Mutating a minibinder against Fasciola thioredoxin domain-containing protein 17

The surface this 70-residue minibinder covers on thioredoxin domain-containing protein 17, from Fasciola, consists of one helix and the loops and strand beside it. It offers a mixture of nonpolar and charged side chains.

Target sequence: MAPSNLLIITLLWTATYAENVIDAGGAVIPTPVKTKRELIDAIARNEGKRIFILFKGTPENGIQWCSDCRNAQPFIDDALRQLPSDCVFLTVHVGNLVEWKNADNEFRNIPDLNVDSVPTLVDYSRRRILNLEQNPNTQRIVSFFHGS

Starting binder: VEEEEEEEEEFDLEWYEHLLLAMEQVLANPNGPYFDLSDPESLARYERYKRRYEEIRRRYERALRRRRRR

Predicted structure:
């Protein structure tokens, strides 16, 4: 028996899945959502899992305009190491400062949610909201992942 | 007395129409990148997905009937 070909196929399959984690356990989706349509599509692909959504400012030329978003990010990243296996984490870029200050910004009108600030973490499956403008510590975020 | 409790939430029919259409596209090709029906864990997720779709569809149909009455 020549198992080396099986091992190579398995390793390639694993690497591909690591880059596009869709049907694995808990997953951080790396591509940010930029439109309401894209958000609906991402939610539709992940229904049946518990869906967390981070709303933050859109970086331009590598610069995040939202200072609270910059302050919260390290704690969010740390908390994601404890994202439960049945969860999905999506990131939404809501626009630059001008676009976000516009009351007609499409992310301000998501049904059953009152996203009126950034950074905001949403438990979409339970319609819960966590404002991260102040006190963005890792334990608070991890507790939010486990709350009902 | 009353047939149904008043709905406390206003449904955005356009949001849910789009969501249901997107979920229908996922269900039309279940053995693609979204599910693997030969894998028991993925099959279980597919069954939960179908139940979520039907739940959302029923809420949408109820909300649509209310809009026609108003």

All structures here are computed, and every effect on binding is a prediction from scoring them, not a measurement. Mutations are always in the binder. Each design is built on and compared with the baseline, the best design so far, initially the starting binder.

Q: Binder Trp15, in the first helix, touches target Lys36, Leu39, Ile40, Ile43, Ile110, Pro111 and Tyr124, and hydrogen bonds to that tyrosine. What follows from changing tryptophan 15 to phenylalanine?

A: The design scores about level, and the baseline stays. Phe15 keeps target Lys36, Ile40, Ile110 and Pro111 but loses the hydrogen bond. A smaller aromatic ring apparently suffices in this pose.

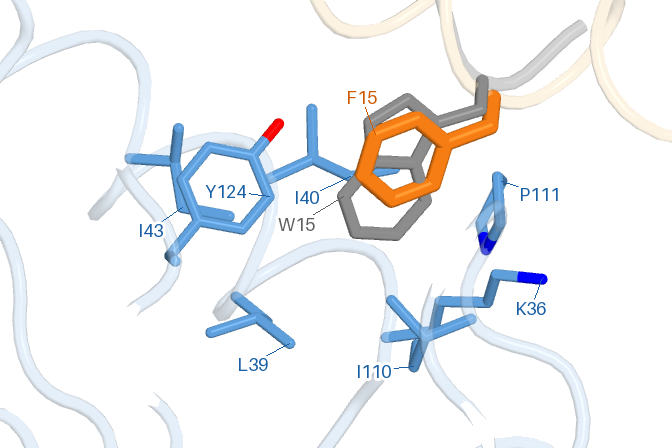
Tryptophan 15 to phenylalanine near target Ile40, Ile110 and Tyr124, with the old side chain gray, the new one orange and target residues blue. Throughout, dashed lines are the polar contacts of just the one model drawn; a bond that most other predictions lack is treated as absent in the text.

Q: Against the same largely nonpolar patch, what about tryptophan 15 to valine?

A: The predicted loss is large. The model cannot place the binder reliably, probably because valine is too short to span the patch.

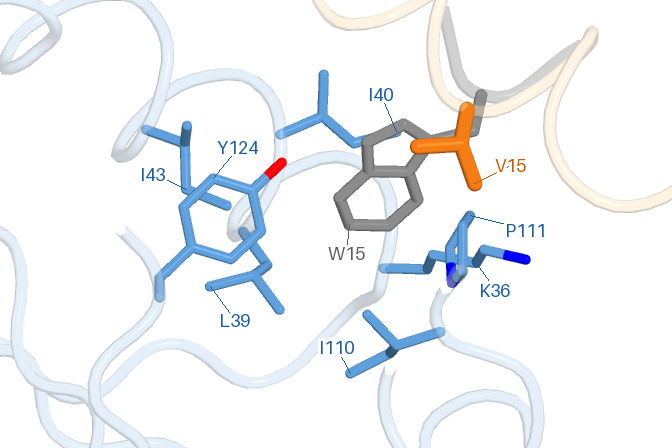
Tryptophan 15 to valine, overlaid on the baseline pose beside target Ile40, Ile43 and Ile110.

Q: Binder Tyr49, in the second helix, touches target Ala44 and Glu47 and hydrogen bonds to the Ala44 backbone. How does tyrosine 49 to asparagine fare together with tryptophan 15 to glutamine?

A: The pair scores far below the baseline, with no dependable pose. Putting polar glutamine against the nonpolar patch is a plausible cause, but neither mutation is tested alone.

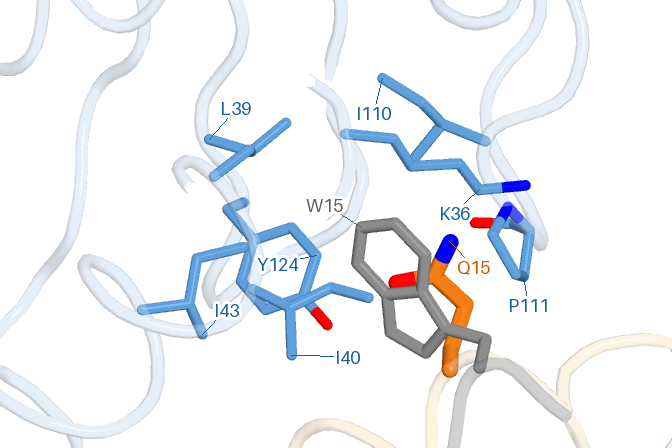
Tryptophan 15 to glutamine, overlaid on the baseline pose beside target Ile40, Ile43 and Tyr124.

Q: Binder His18, in the first helix, touches target Arg37 and Ile40 and hydrogen bonds to the arginine. Binder Ser42, in the second, makes no lasting contact. What comes of histidine 18 to leucine with serine 42 to tyrosine?

A: The modelled interaction is about unchanged, so neither is kept. Leu18 touches only target Ile40, and Tyr42 finds no regular partner. The lost hydrogen bond seems dispensable here.

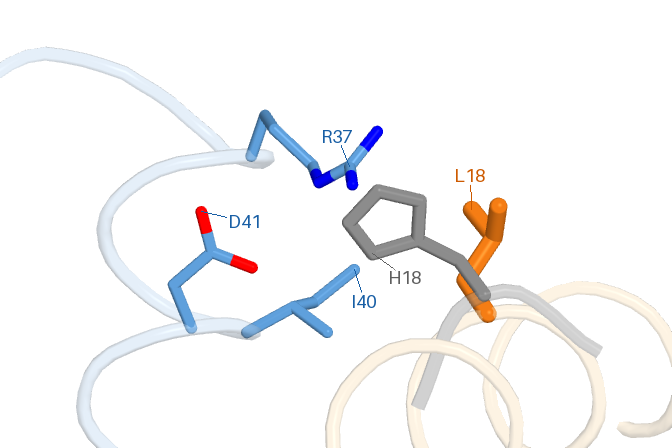
Histidine 18 to leucine beside target Arg37, Ile40 and Asp41.

Q: Binder Val26, in the first helix, just grazes target Ala44 and Arg45. What does valine 26 to tryptophan do?

A: The modelled interaction gets weaker. Trp26 does rest against target Arg45, so the contacts offer no clear explanation.

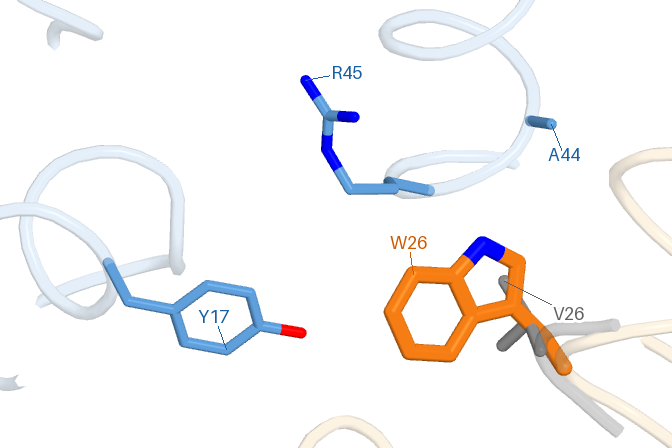
Valine 26 to tryptophan beside target Ala44 and Arg45.

Q: Binder Arg45, in the second helix, lies against the likewise positive target Lys49, while binder His18 meets target Arg37 and Ile40. What happens with histidine 18 to glutamate plus arginine 45 to aspartate?

A: The modelled interface improves, and both mutations enter the baseline. Glu18 forms a salt bridge with target Arg37 and still touches Ile40, while binder Asp45 has no persistent contact. Added attraction, relieved repulsion or both could account for the gain.

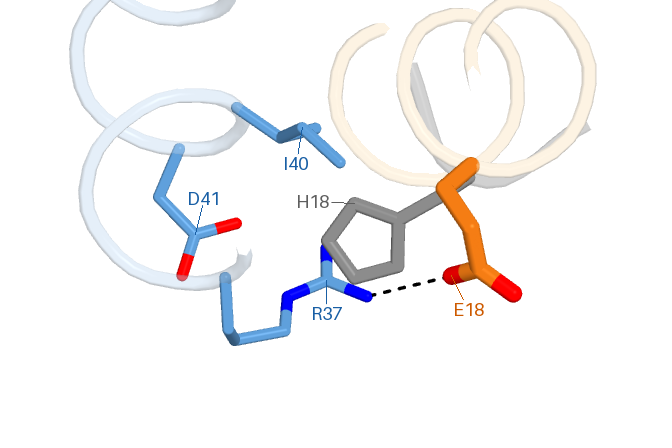
Histidine 18 to glutamate beside target Arg37, Ile40 and Asp41.

Q: Binder Leu19, in the first helix, sits against target Ile40, Ile43 and Ala44. How does leucine 19 to phenylalanine fare?

A: By the model, this design is much less likely to bind. Phe19 touches the same residues, but binder Trp15 loses its hydrogen bond to target Tyr124. The bulkier ring may disturb the neighbouring tryptophan.

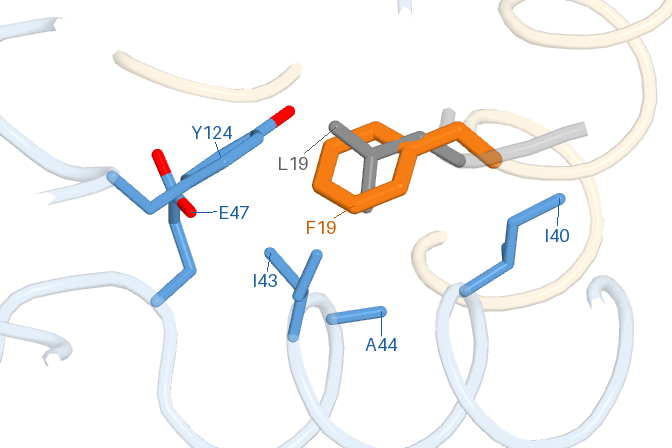
Leucine 19 to phenylalanine beside target Ile40, Ile43, Ala44 and Tyr124.

Q: Binder Phe11, in the loop before the first helix, has no consistent target contact. What about phenylalanine 11 to tryptophan?

A: The prediction hardly moves, and Phe11 stays. Trp11 also fails to settle on the target, so its larger ring presumably adds little.

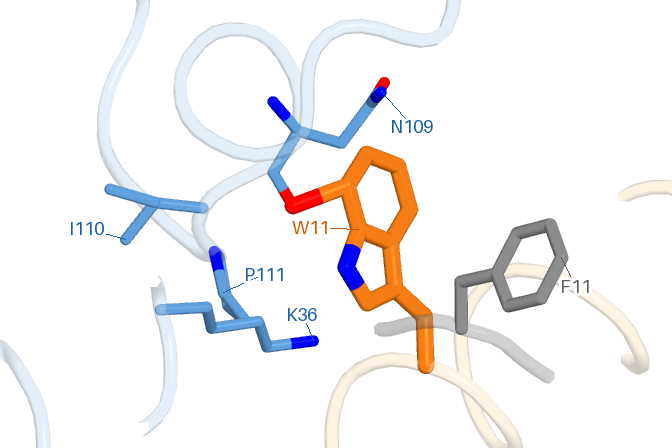
Phenylalanine 11 to tryptophan, shown with target Lys36, Ile110 and Pro111.

Q: Binder Glu18 pairs with target Arg37 and touches Ile40. What follows from reverting glutamate 18 to histidine?

A: The modelled interface deteriorates sharply, leaving no trustworthy pose. This suggests the salt bridge matters in this baseline. It cannot be a universal requirement, since the starting binder docks with His18.

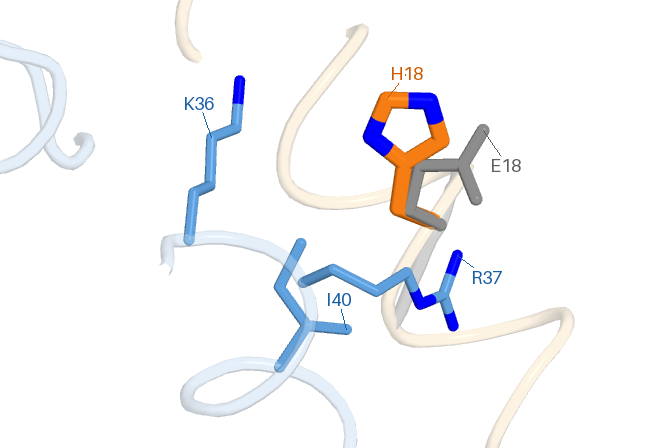
Glutamate 18 to histidine, overlaid on the baseline pose beside target Lys36, Arg37 and Ile40.

Q: Binder Met23, in the first helix, touches target Ala44 and Glu47, and binder Arg52, in the second, forms a salt bridge with that glutamate. What do methionine 23 to isoleucine and arginine 52 to alanine do together?

A: They bring a large predicted loss, and the binder's placement becomes uncertain. Alanine cannot form the salt bridge, and branched isoleucine may fit less well than flexible methionine. Either could be responsible.

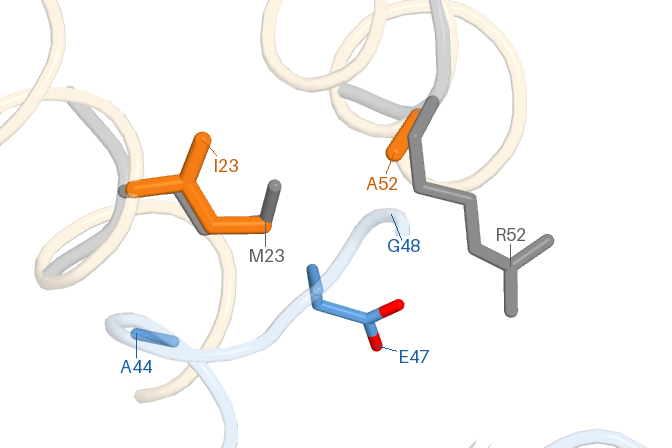
Arginine 52 to alanine and methionine 23 to isoleucine, overlaid on the baseline pose beside target Ala44, Glu47 and Gly48.

Q: Binder Trp15 covers the nonpolar patch, and binder Tyr49 meets target Glu47 and the Ala44 backbone. What comes of tryptophan 15 to methionine with tyrosine 49 to valine?

A: The design scores far below the baseline. No reliable pose emerges. Methionine may be a poor substitute for a broad, flat ring, though the pairing leaves that unproven.

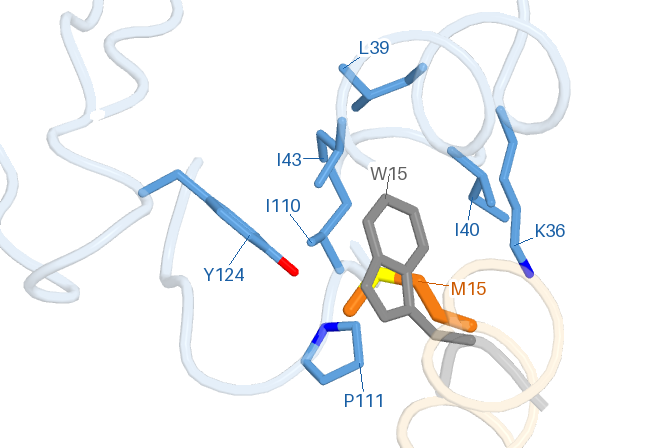
Tryptophan 15 to methionine, overlaid on the baseline pose beside target Ile40, Ile110 and Tyr124.

Q: Binder Asp12, in the loop before the first helix, touches target Pro111. How does aspartate 12 to glutamate fare?

A: It roughly ties with the baseline and is not kept. Glu12 still touches target Pro111 but approaches the negative Asp112, while binder Glu14 gains a salt bridge with target Lys36. These effects may cancel.

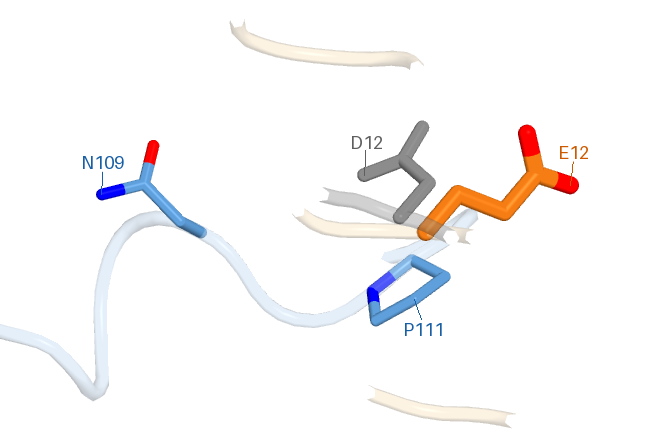
Aspartate 12 to glutamate beside target Asn109 and Pro111.

Q: Next to binder Trp15 on its nonpolar patch, binder Tyr16 hydrogen bonds to target Asp112. What happens with tryptophan 15 to methionine plus tyrosine 16 to arginine?

A: The modelled interaction gets much weaker, with no convincing placement. Arginine could in principle pair with target Asp112, but no benefit appears. Suspicion again falls on the missing ring at binder position 15, although Arg16 may contribute.

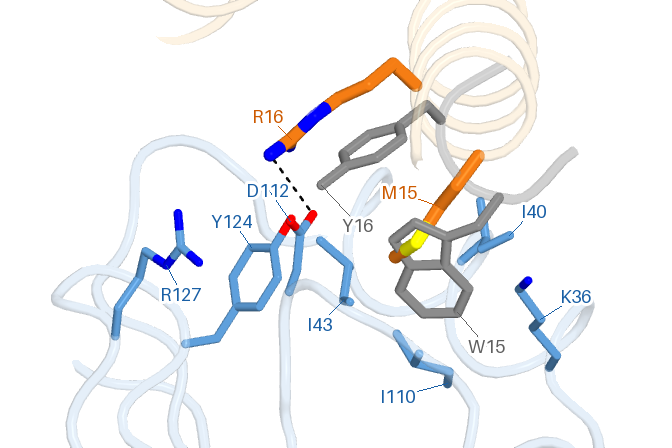
Tryptophan 15 to methionine and tyrosine 16 to arginine, shown with target Ile40, Asp112, Tyr124 and Arg127.

Q: Binder Glu18 pairs with target Arg37, and binder Tyr49 bonds to the backbone of target Ala44. What about glutamate 18 to histidine together with tyrosine 49 to lysine?

A: The design scores about the same, and the baseline stands. His18 touches only target Ile40, while binder Lys49 hydrogen bonds to the backbone of target Ala44, Arg45 and Glu47. Because His18 alone is a large predicted loss, lysine appears to compensate, perhaps because its positive tip suits the carbonyl oxygens at the end of the target helix.

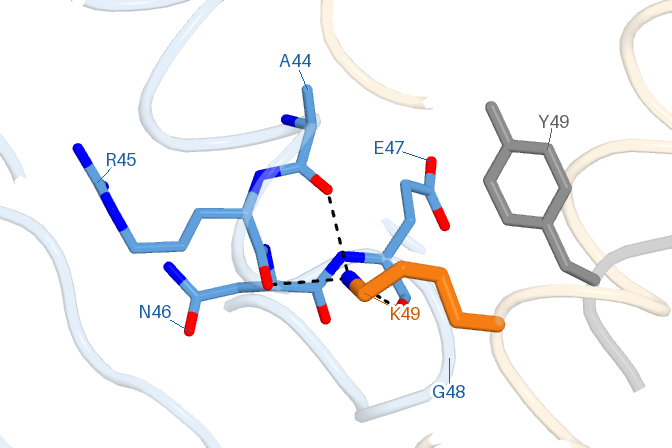
Tyrosine 49 to lysine beside target Ala44, Arg45 and Glu47.

Q: Binder Ala22, in the first helix, lightly brushes target Asp41 and Ala44. What does alanine 22 to tryptophan do?

A: Binding becomes far less likely, by the model, which finds no secure pose. There is probably too little room between the binder and target helices for so large a ring.

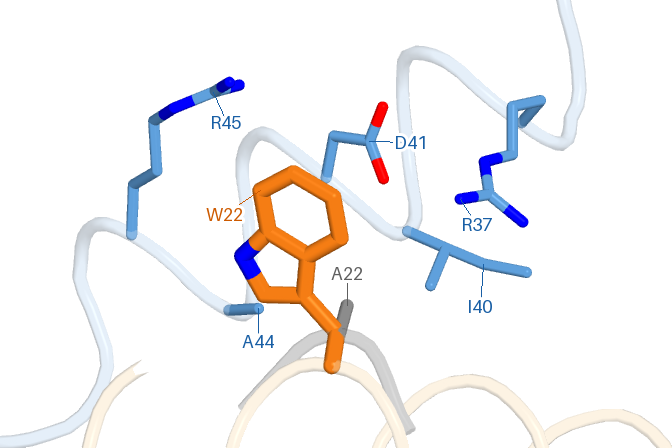
Alanine 22 to tryptophan, overlaid on the baseline pose beside target Ile40, Asp41 and Ala44.

Q: Binder Asp12 still rests on target Pro111. What follows from aspartate 12 to serine?

A: The result is a predicted gain, and Ser12 joins the baseline. The pose shifts, giving Ser12 a backbone hydrogen bond to target Asp112. Binder Glu10 gains one to target Arg127, and binder Phe11 now touches target Asp112 and Tyr124, although some contacts go, including the hydrogen bond from binder Tyr16. Removing a negative charge, which glutamate retains, may let the loop approach target Asp112.

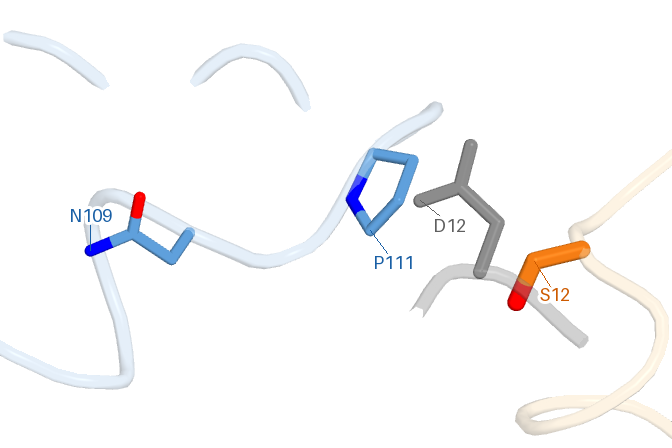
Aspartate 12 to serine, shown with target Asn109 and Pro111.

Q: Binder Tyr49 continues to touch target Glu47 and bond to the Ala44 backbone. How does tyrosine 49 to valine fare alone?

A: It scores above the baseline and is carried forward. Val49 lies against target Arg45, and the pose shifts again. Binder Glu18 gains a salt bridge with target Lys36, binder Gln25 a hydrogen bond to target Arg37, and binder Arg48 one to the backbone of target Glu47. The smaller side chain may let the helices settle differently. This also points to Met15 as the problem in the earlier pairing with Val49, though that baseline differs.

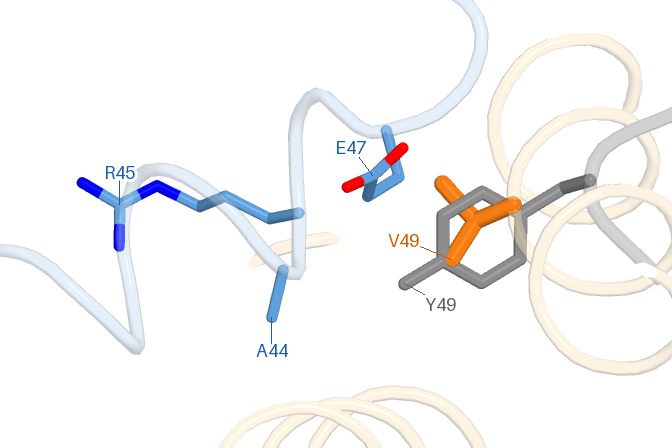
Tyrosine 49 to valine beside target Ala44, Arg45 and Glu47.

Q: Binder Trp15 now touches target Ile40, Ile43, Ile110, Asp112 and Tyr124, keeping its hydrogen bond to the tyrosine. What does tryptophan 15 to phenylalanine do on this baseline?

A: The predicted loss is large, with no reliable pose, so Trp15 stays. The shifted interface may depend more on tryptophan's larger ring or its hydrogen bond. A mutation that is neutral in one setting can be costly in another.

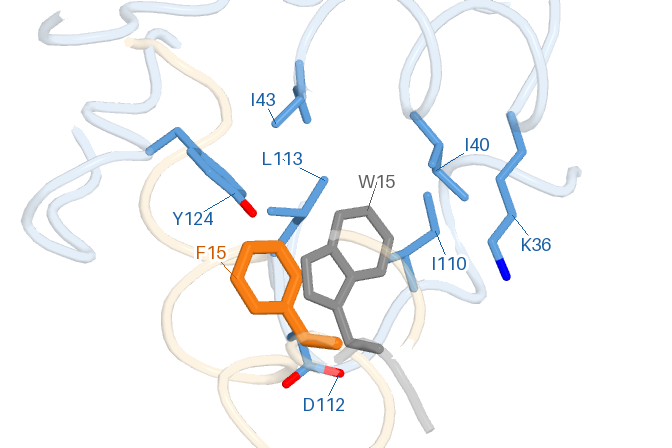
Tryptophan 15 to phenylalanine, overlaid on the baseline pose beside target Ile40, Ile43, Asp112 and Tyr124.

The best design overall combines aspartate 12 to serine, histidine 18 to glutamate, arginine 45 to aspartate and tyrosine 49 to valine. It scores far above the starting binder, and its interface is predicted with confidence.

Final binder: VEEEEEEEEEFSLEWYEELLLAMEQVLANPNGPYFDLSDPESLADYERVKRRYEEIRRRYERALRRRRRR

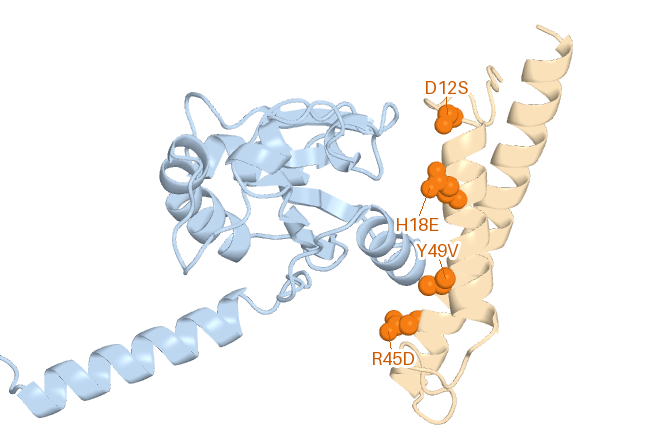
The final complex, with the target pale blue, the binder pale orange and side chains that differ from the start as orange spheres.

Against this target, the predictions favor tryptophan at binder position 15, covering target Ile40, Ile43 and Ile110 and hydrogen bonding to Tyr124. They also favor glutamate at binder position 18, near target Lys36 and Arg37, small neutral serine at binder position 12, beside target Asp112, and compact valine at binder position 49, against target Arg45. Binder Met23 and Arg52, tested only together, are worth keeping as a flexible nonpolar partner and a positive partner for target Glu47.

The predictions disfavor nonaromatic residues at binder position 15 and bulky rings at binder positions 19, 22 and 26, where leucine, alanine and valine face the target helix. They also caution against assuming that a tolerated mutation stays tolerated once the pose shifts.